The target is a response regulator transcription factor from a Chloroflexota bacterium.

Target sequence: MSIVALVPDLIAGSWIEDAAARAGVTVRRVAAPDELPPAGGVELLVVDWGERQPGWGTTLSDWRDEAGPAGPAILLFGPHRDLDGHAAARRAGLGPMIARSRLRDELAARLAAGSAGGARR

Starting binder sequence: NDNEIVGVFVRVLEPGKPPKDSDYVLTIGEINRIRKRLVEELKKAPKRSVKLKGDYVEIDYKDKNGKVVKRRLIFSKDKKFLKDFYEKLKKLLQ

Modelled complex:
């Protein structure tokens, strides 16, 4: 399973890397969208959407679409009270922004699904 | 502004007490497990510091552009944990 984390935060990024490592998965960490590897080799992109900068929505959408129908799944997380964040996620077509409190369980579920079925989403 | 300090509060959960008012909630076990990764990332910053205060460990670092100071506060009521975590961070950053 190939996971990229667009999570600039020192603590959150390190936590995600540790959680994946405990599931036998190596995470590639990037600090900005221009550091993303080609989408075709990525199964899951985890994004700290609460730290998004202008243009992330368009950039990430374009990046995913370059991989075609088998492109990466995207998991956005951020503050649950961030109404602008939820709206921005919808406008970008990247799926819902989940609450930070939900990240532990959601990441574990995605890691388990990837381990059991390979490239299934 | 380039000098804006961005802080993310991390509270360590204590047994029998729910977390309050924190951006991230990690257990003591989780924060201890990521210590080496934290050091690896901190070493990439052009400047960094770790300080032990009364009830938190303060981590400051500049981003790769050298413009923004980022601050993280790791709060815990367990002072033994804070001191041990601080000492291990300092040792690994040497």
């Amino acid at each position: 399973m190939s996971i990229v984390a667009l999570v600039p935060d020192l603590i959150a990024g390190s936590w995600i890397e540790d959680a994946a490592a405990r599931a036998g998965v190596t995470v590639r960490r990037v600090a900005a969208p221009d550091e993303l590897p080609p989408a075709g080799g990525v199964e899951l992109l985890v994004v700290d959407w609460g730290e998004r900068q202008p243009g992330w929505g368009t950039t990430l959408s374009d990046w995913r679409d370059e991989a075609g129908p088998a492109g990466p799944a995207i998991l956005l997380f951020g503050p649950h009270r961030d109404l602008d964040g939820h709206a921005a996620a919808r406008r970008a077509g990247l799926g819902p922004m989940i609450a930070r409190s939900r990240l532990r369980d959601e990441l574990a579920a995605r890691l388990a699904a990837g381990s059991a079925g390979g490239a299934r989403r | 502004n380039d000098n804006e300090i961005v802080g993310v509060f991390v509270r360590v959960l204590e047994p029998g007490k729910p977390p309050k008012d924190s951006d991230y909630v990690l257990t003591i076990g989780e924060i201890n497990r990521i210590r080496k990764r934290l050091v690896e990332e901190l070493k990439k910053a052009p400047k960094r510091s770790v300080k032990l205060k009364g009830d938190y460990v303060e981590i400051d670092y500049k981003d790769k552009n050298g413009k923004v100071v980022k601050r993280r506060l790791i709060f815990s009521k367990d002072k033994k944990f804070l001191k041990d975590f601080y000492e291990k961070l300092k040792k690994l950053l040497q």

Nothing here has been measured in a lab: structures and outcomes alike are computer predictions.

## Round 1

On the binder's first helix, R37 lies against target S14, E17 and D18, forming a salt bridge with E17. What does the swap R37Y do?

Result: Predicted affinity decreases sharply, and the variant has no reliable placement on the target. The starting design may depend on the salt bridge, which a neutral tyrosine cannot form. It remains the running best.

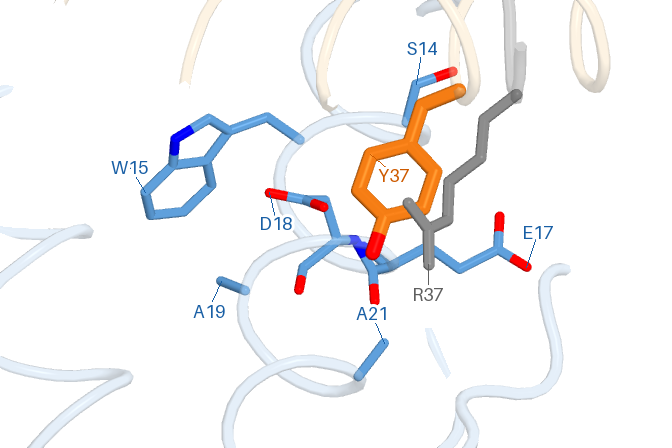
R37Y is overlaid on the earlier pose near target S14, E17 and D18, with the old side chain gray, the new one orange and target residues blue. Dashes in these pictures mark polar contacts in a single prediction; the text goes by what most predictions agree on, which may be fewer bonds.

## Round 2

Binder Y24, on the second strand, touches target A12 and R100 and hydrogen bonds to D48. How does Y24W fare?

Result: It comes out behind in the prediction and is dropped. Tryptophan keeps target A12 and R100 and reaches I11, W15, F77 and L103, but loses the bond to D48. In this setting, broader nonpolar contact apparently does not make up for tyrosine's hydroxyl.

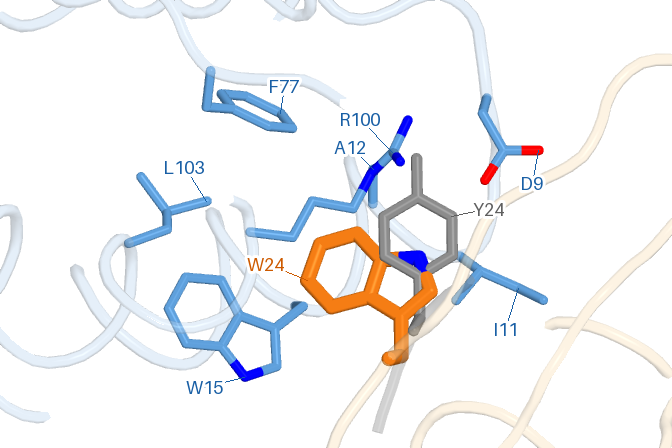
Y24W is shown among target I11, A12, W15, F77, R100 and L103.

## Round 3

What if Y24R puts a positive charge in place of that same binder tyrosine, which meets target A12, D48 and R100?

Result: The variant is expected to be a much weaker binder and is discarded. No dependable bound arrangement emerges. Arginine could in principle pair with target D48, but a flexible chain is probably a poor substitute for the ring, especially near positive target R100.

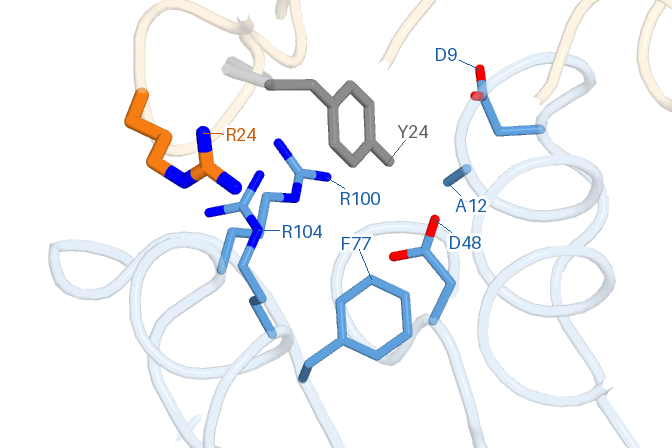
Y24R is overlaid on the earlier pose beside target D9, D48 and R100.

## Round 4

Binder L26, on the second strand, touches target W15. On the first helix, binder R33 pairs with target D18 and lies against the like-charged target R22, while binder K64, in a loop, has no lasting contact. What follows from L26I + R33Y + K64N?

Result: The combination is computed to be strongly unfavorable and is not kept. Its position on the target is uncertain. Losing the D18 salt bridge is a plausible cause, but the swaps cannot be judged separately.

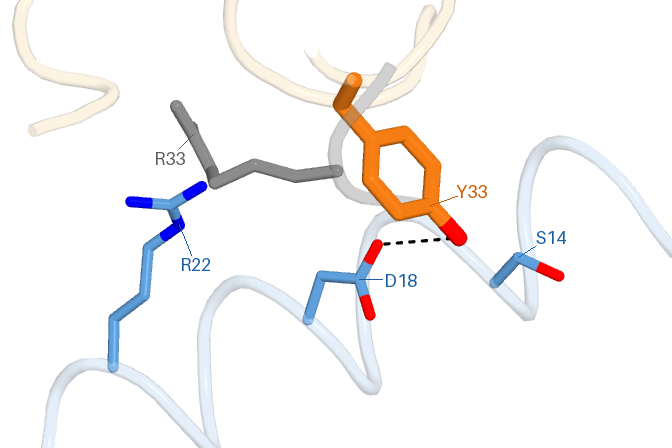
R33Y is shown near target S14, D18 and R22.

## Round 5

Along the binder's first helix, I34 touches target S14 and D18, and L38 touches target L10 and I11. Binder E41 meets target L10, pairs with R29 and sits near E17. Does I34V + L38V + E41R help or hurt?

Result: Predicted affinity decreases greatly, so the running best stands. Binder V34 touches target S14 and W15, V38 keeps only target L10, and R41 pairs with target E17 but presses against positive R29. Elsewhere, binder R72 and I74 gain packing against target D9 and I11, respectively. Shorter nonpolar side chains and charge repulsion may both contribute to the loss.

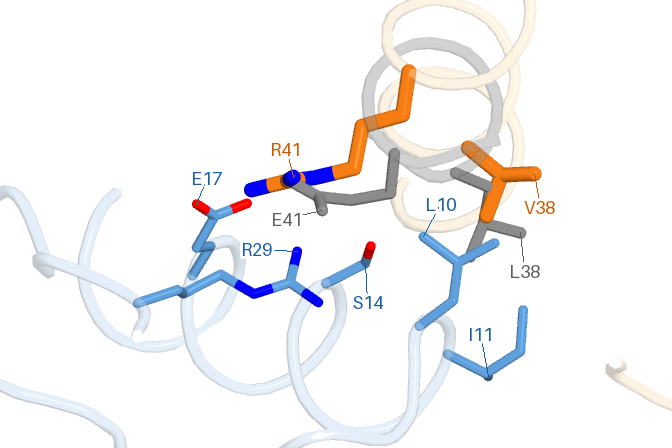
E41R and L38V are shown with target L10, I11, E17 and R29.

## Round 6

Binder L38 rests on the nonpolar target residues L10 and I11. How does L38Y compare with the running best?

Result: It comes out far behind in the prediction, with no trustworthy bound structure, and is set aside. The space probably suits leucine better than a larger ring with a polar tip.

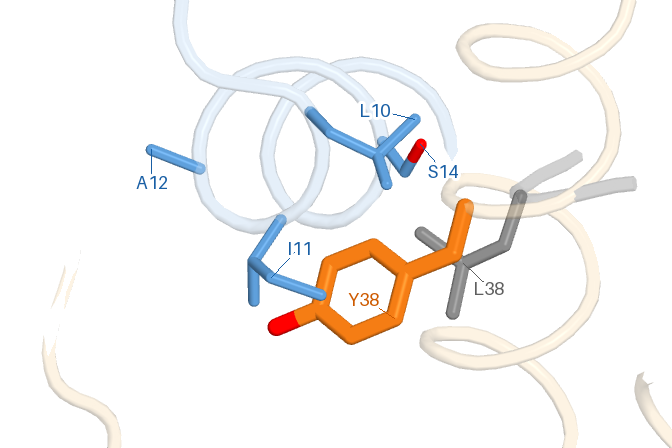
L38Y is overlaid on the earlier pose by target L10, I11 and S14.

## Round 7

On the binder, second-strand D23 grazes target R100, first-helix L42 touches target L10, and fifth-strand R72 pairs with target D9 while touching I11. What is the effect of D23G + L42R + R72K?

Result: This variant is expected to be a far weaker binder and is dropped. It cannot be placed with confidence. Glycine may loosen the strand, and a charge may sit poorly against target L10, though no single swap can be blamed.

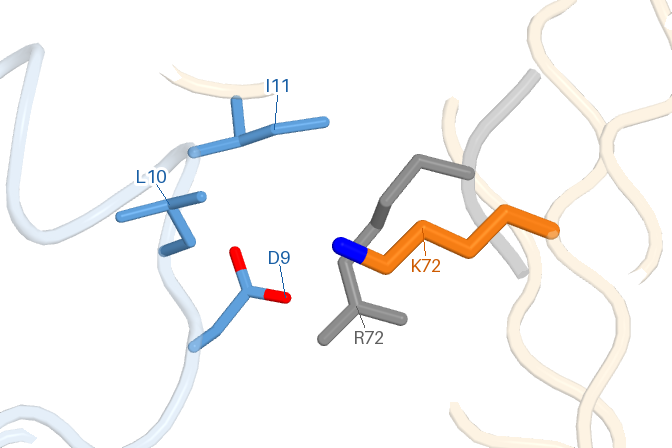
R72K is shown beside target D9, L10 and I11.

## Round 8

Binder R33 forms a salt bridge with target D18 and lies against target R22. What happens with R33K, which keeps the charge?

Result: Predicted affinity decreases steeply, and arginine stays. Lysine still pairs with target D18 but no longer touches target R22, and the backbone hydrogen bond between binder V25 and target R104 disappears. Arginine's reach and flat end may help seat the binder in a way that charge alone cannot.

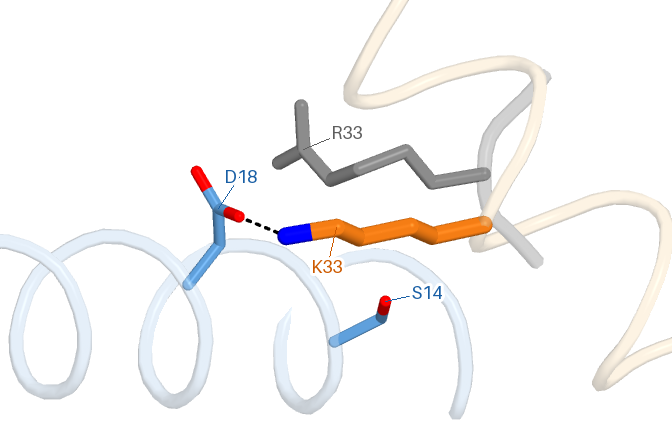
R33K is shown near target S14 and D18, with the old binder overlaid on the new pose.

## Round 9

Binder Y24 sits against target A12 and R100 and bonds to D48. How does an acidic side chain, through Y24D, perform?

Result: The swap is computed to be highly unfavorable and is discarded, with no clear binding arrangement. Aspartate probably gives up the ring's packing while bringing negative charge toward target D9 and D48.

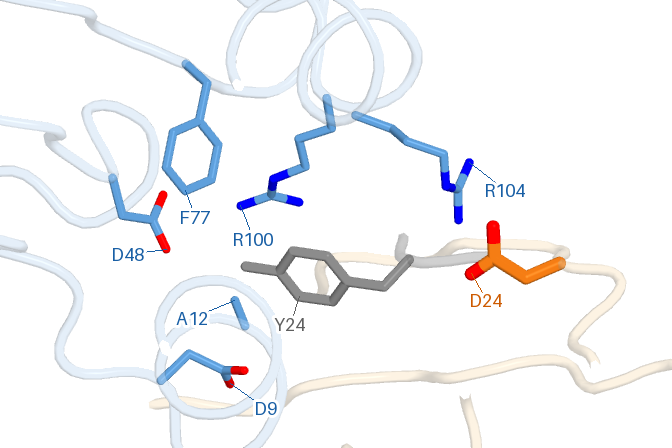
Y24D is overlaid on the earlier pose near target D9, A12, D48 and R100.

## Round 10

Binder R37 runs along target S14 and D18 and pairs with E17. Where does R37L leave the design?

Result: It lands far behind in the prediction, without a reliable placement, and the starting design carries on. As with tyrosine, removing the salt bridge may be more than this version of the interface can absorb.

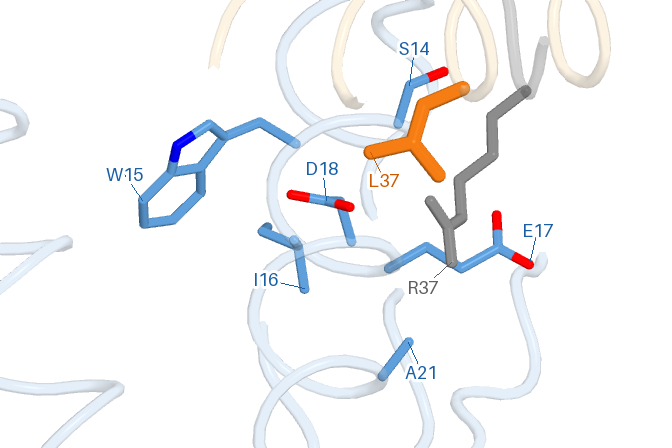
R37L is overlaid on the earlier pose beside target S14, E17 and D18.

## Round 11

Binder L42 touches target L10 from the first helix. What does shortening it with L42A do?

Result: Predicted affinity decreases, so leucine is retained. Alanine makes no lasting target contact, probably because it is too short to help cover target L10.

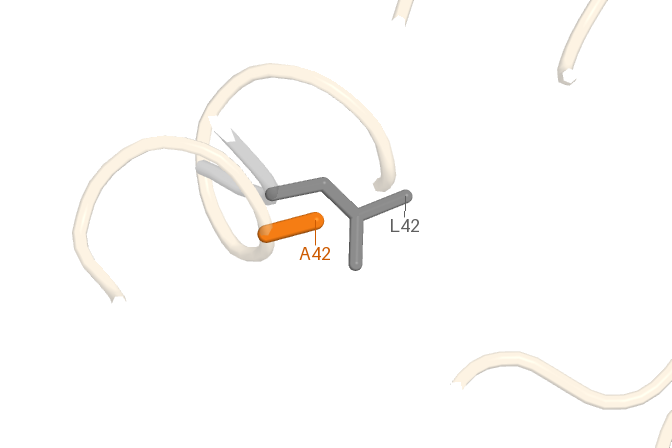
L42A is shown with the old binder overlaid on the new pose and no target residue close enough to draw.

## Round 12

On the first helix, binder E30 lies against target W15 and forms a salt bridge with R104. How does E30W turn out?

Result: The variant is expected to be a much weaker binder and is not kept. Its bound position is unresolved. Tryptophan cannot supply the charge pairing and may also crowd target W15.

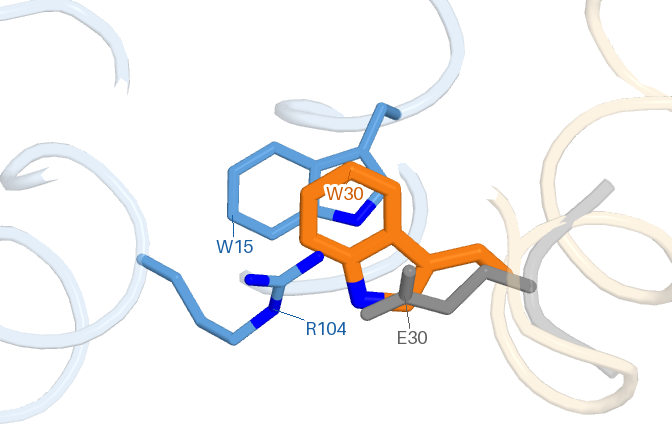
E30W is overlaid on the earlier pose next to target W15 and R104.

## Round 13

Binder L13, on the first strand, has no lasting contact with the target. What effect, if any, does L13I have?

Result: It is computed to be unfavorable and is dropped. Isoleucine makes no lasting contact either, while binder R37 gains a hydrogen bond to the backbone of target S14. The contacts do not explain the loss.

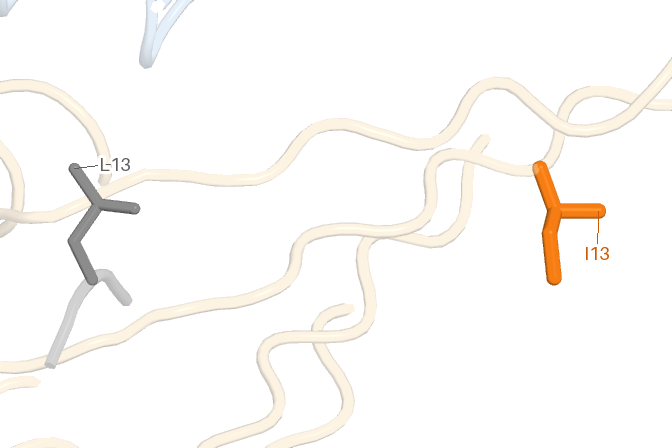
L13I is shown with the old binder overlaid on the new pose and no target residue within drawing range.

## Round 14

Binder S22, on the second strand, makes no consistent target contact. What does S22R bring?

Result: Predicted affinity increases, and this variant becomes the running best. Binder R22 forms salt bridges with target D9, D48 and E51, though it sits near positive target R100. Binder Y24 loses its packing against target R100, and binder R72 its bridge to target D9. Reaching the acidic cluster with a long, positive side chain likely outweighs those costs.

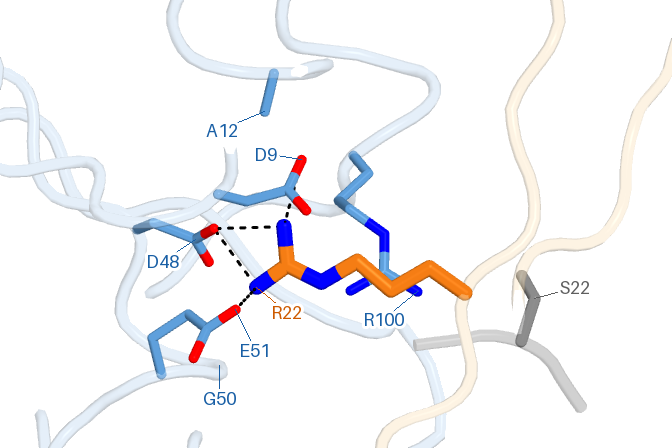
S22R is shown among target D9, D48, E51 and R100, with the old binder overlaid on the new pose.

## Round 15

Binder F9, on the first strand, has no lasting contact, and binder R22 pairs with target D9, D48 and E51. Binder R37 now touches target S14 and pairs with E17, close to positive R29. How does F9K + R22S + R37K fare?

Result: It comes out behind in the prediction, so the S22R design stays. Binder K9 makes no steady contact, S22 touches only target R100, and K37 keeps the bridge to target E17 while touching L10 and S14. Binder R72 regains its bridge to target D9. Undoing the previous gain is a likely cause, though the other swaps may contribute.

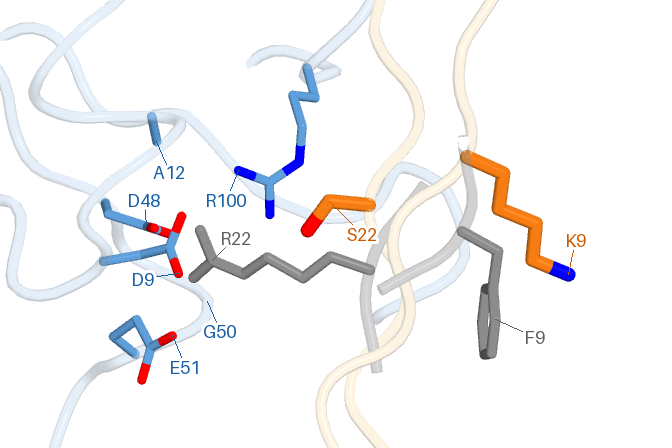
R22S and F9K are shown, with target D9, D48, E51 and R100 drawn.

## Round 16

In the running best, binder R37 still touches target S14, pairs with E17 and sits near R29. What does R37Y do in this setting?

Result: The variant is expected to be a stronger binder and becomes the running best. Tyrosine lies against target S14 and E17, with no charge to repel target R29. Binder R33 gains contact with target R22, binder I34 shifts from target I11 to S14, and binder R22 loses its bridge to target E51.

The same swap falls far behind in round 1, and the only sequence difference is S22R. That added anchor may make the E17 salt bridge dispensable.

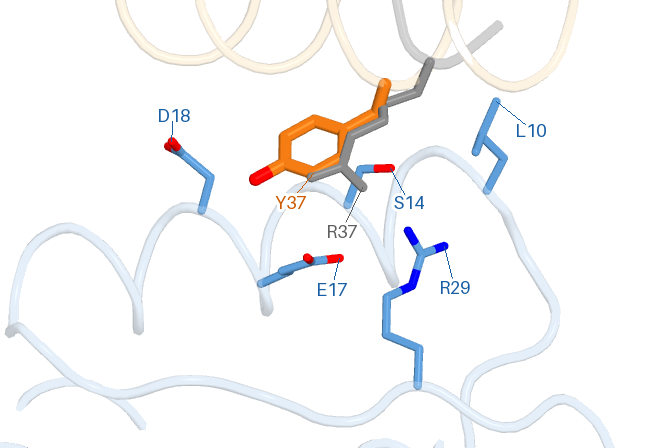
R37Y is shown with target S14, E17, D18 and R29.

## Round 17

Binder Y24 now hydrogen bonds to target D9 and touches I11. With S22R and R37Y in place, how does Y24W compare?

Result: Predicted affinity decreases sharply, and the running best is unchanged. Tryptophan touches target A12, W15 and R100 but gives up the contacts with D9 and I11. The larger ring seems to fit these particular surroundings poorly.

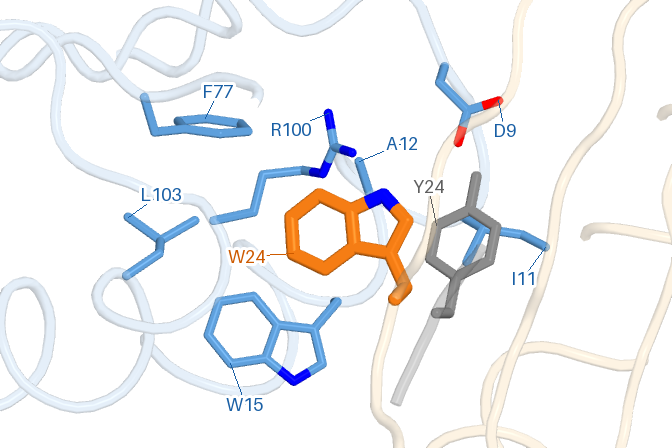
Y24W is shown near target D9, I11, A12, W15 and R100.

## Round 18

Binder N1, at the start of the chain, has no lasting contact. Binder Y24 bonds to target D9 and touches I11, while binder R72 now touches only target L10. What comes of N1S + Y24W + R72E?

Result: The combination is computed to be favorable and becomes the running best. Binder S1 has no steady contact, W24 lies against target I11, A12 and R100, and E72 touches target L10 despite the nearby negative D9. Binder R22 recovers its bridge to target E51, and binder D23 gains a backbone hydrogen bond with target R100, while binder V10 loses target I11.

Since Y24W alone falls far behind, one or both companion swaps must matter. R72E, being at the interface, is the likelier candidate and may let the second strand settle differently, but it is not tested alone.

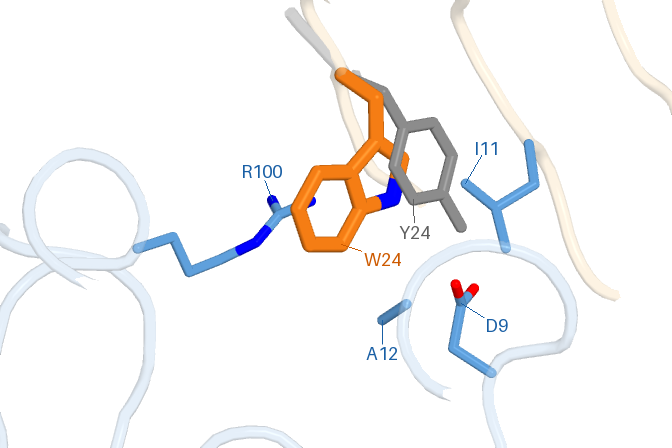
Y24W is shown with target D9, I11, A12 and R100.

## Round 19

Binder R22 pairs with target D48 and E51, and binder D23 has a backbone hydrogen bond with target R100. Binder E30 touches and hydrogen bonds to target W15 and pairs with R104. What does R22K + D23A + E30R do?

Result: It comes out far behind in the prediction, cannot be placed reliably and is discarded. Putting a positive charge opposite target R104 is a plausible cause, though the other swaps may share the blame.

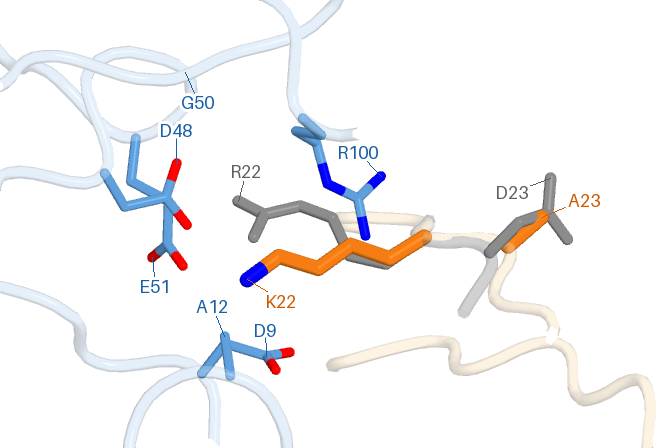
R22K and D23A are overlaid on the earlier pose near target D48, E51 and R100.

## The overall best

The round 18 design is the overall best, carrying N1S + S22R + Y24W + R37Y + R72E. It is expected to be a much stronger binder than the starting design, and its interface is predicted with confidence.

Final binder sequence: SDNEIVGVFVRVLEPGKPPKDRDWVLTIGEINRIRKYLVEELKKAPKRSVKLKGDYVEIDYKDKNGKVVKRELIFSKDKKFLKDFYEKLKKLLQ

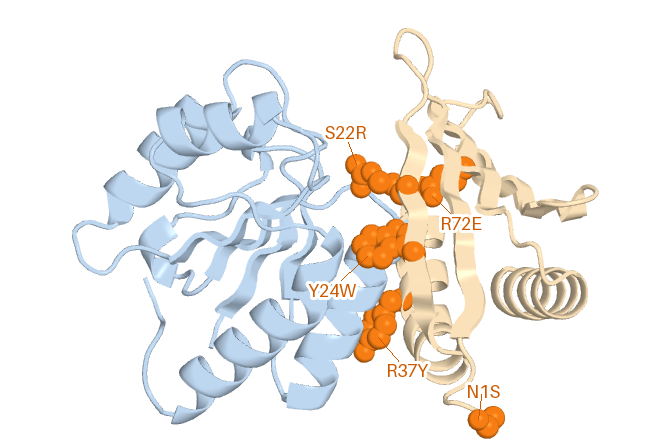
The whole final complex is shown with the target pale blue, the binder pale orange and the side chains that differ from the start as orange spheres.

## What this target wants

On the binder's second strand, the predictions favor arginine at position 22, reaching the acidic patch at target D48 and E51, with binder K20 also pairing with E51. Binder D23 and V25 add backbone hydrogen bonds with target R100 and R104. Between them, position 24 does best with an aromatic ring near target I11 and A12. Tyrosine wins each single-swap comparison, and tryptophan comes out ahead only alongside N1S + R72E.

On the first helix, the predictions favor keeping glutamate at 30 for target W15 and R104, and arginine at 33 for target D18. Leucines at 38 and 42 cover the nonpolar patch around target L10. The best design also retains binder I34 against target S14, W15 and D18, and binder E41 opposite target R29, though neither is tested alone. Position 37 prefers arginine in the starting design and tyrosine once binder R22 is present.

The predictions argue against a charge at binder position 24, tryptophan at 30, lysine at 33, tyrosine at 38 and alanine at 42. They also favor revisiting a rejected swap after the interface changes, since the same side chain can fall behind in one design and come out ahead in another.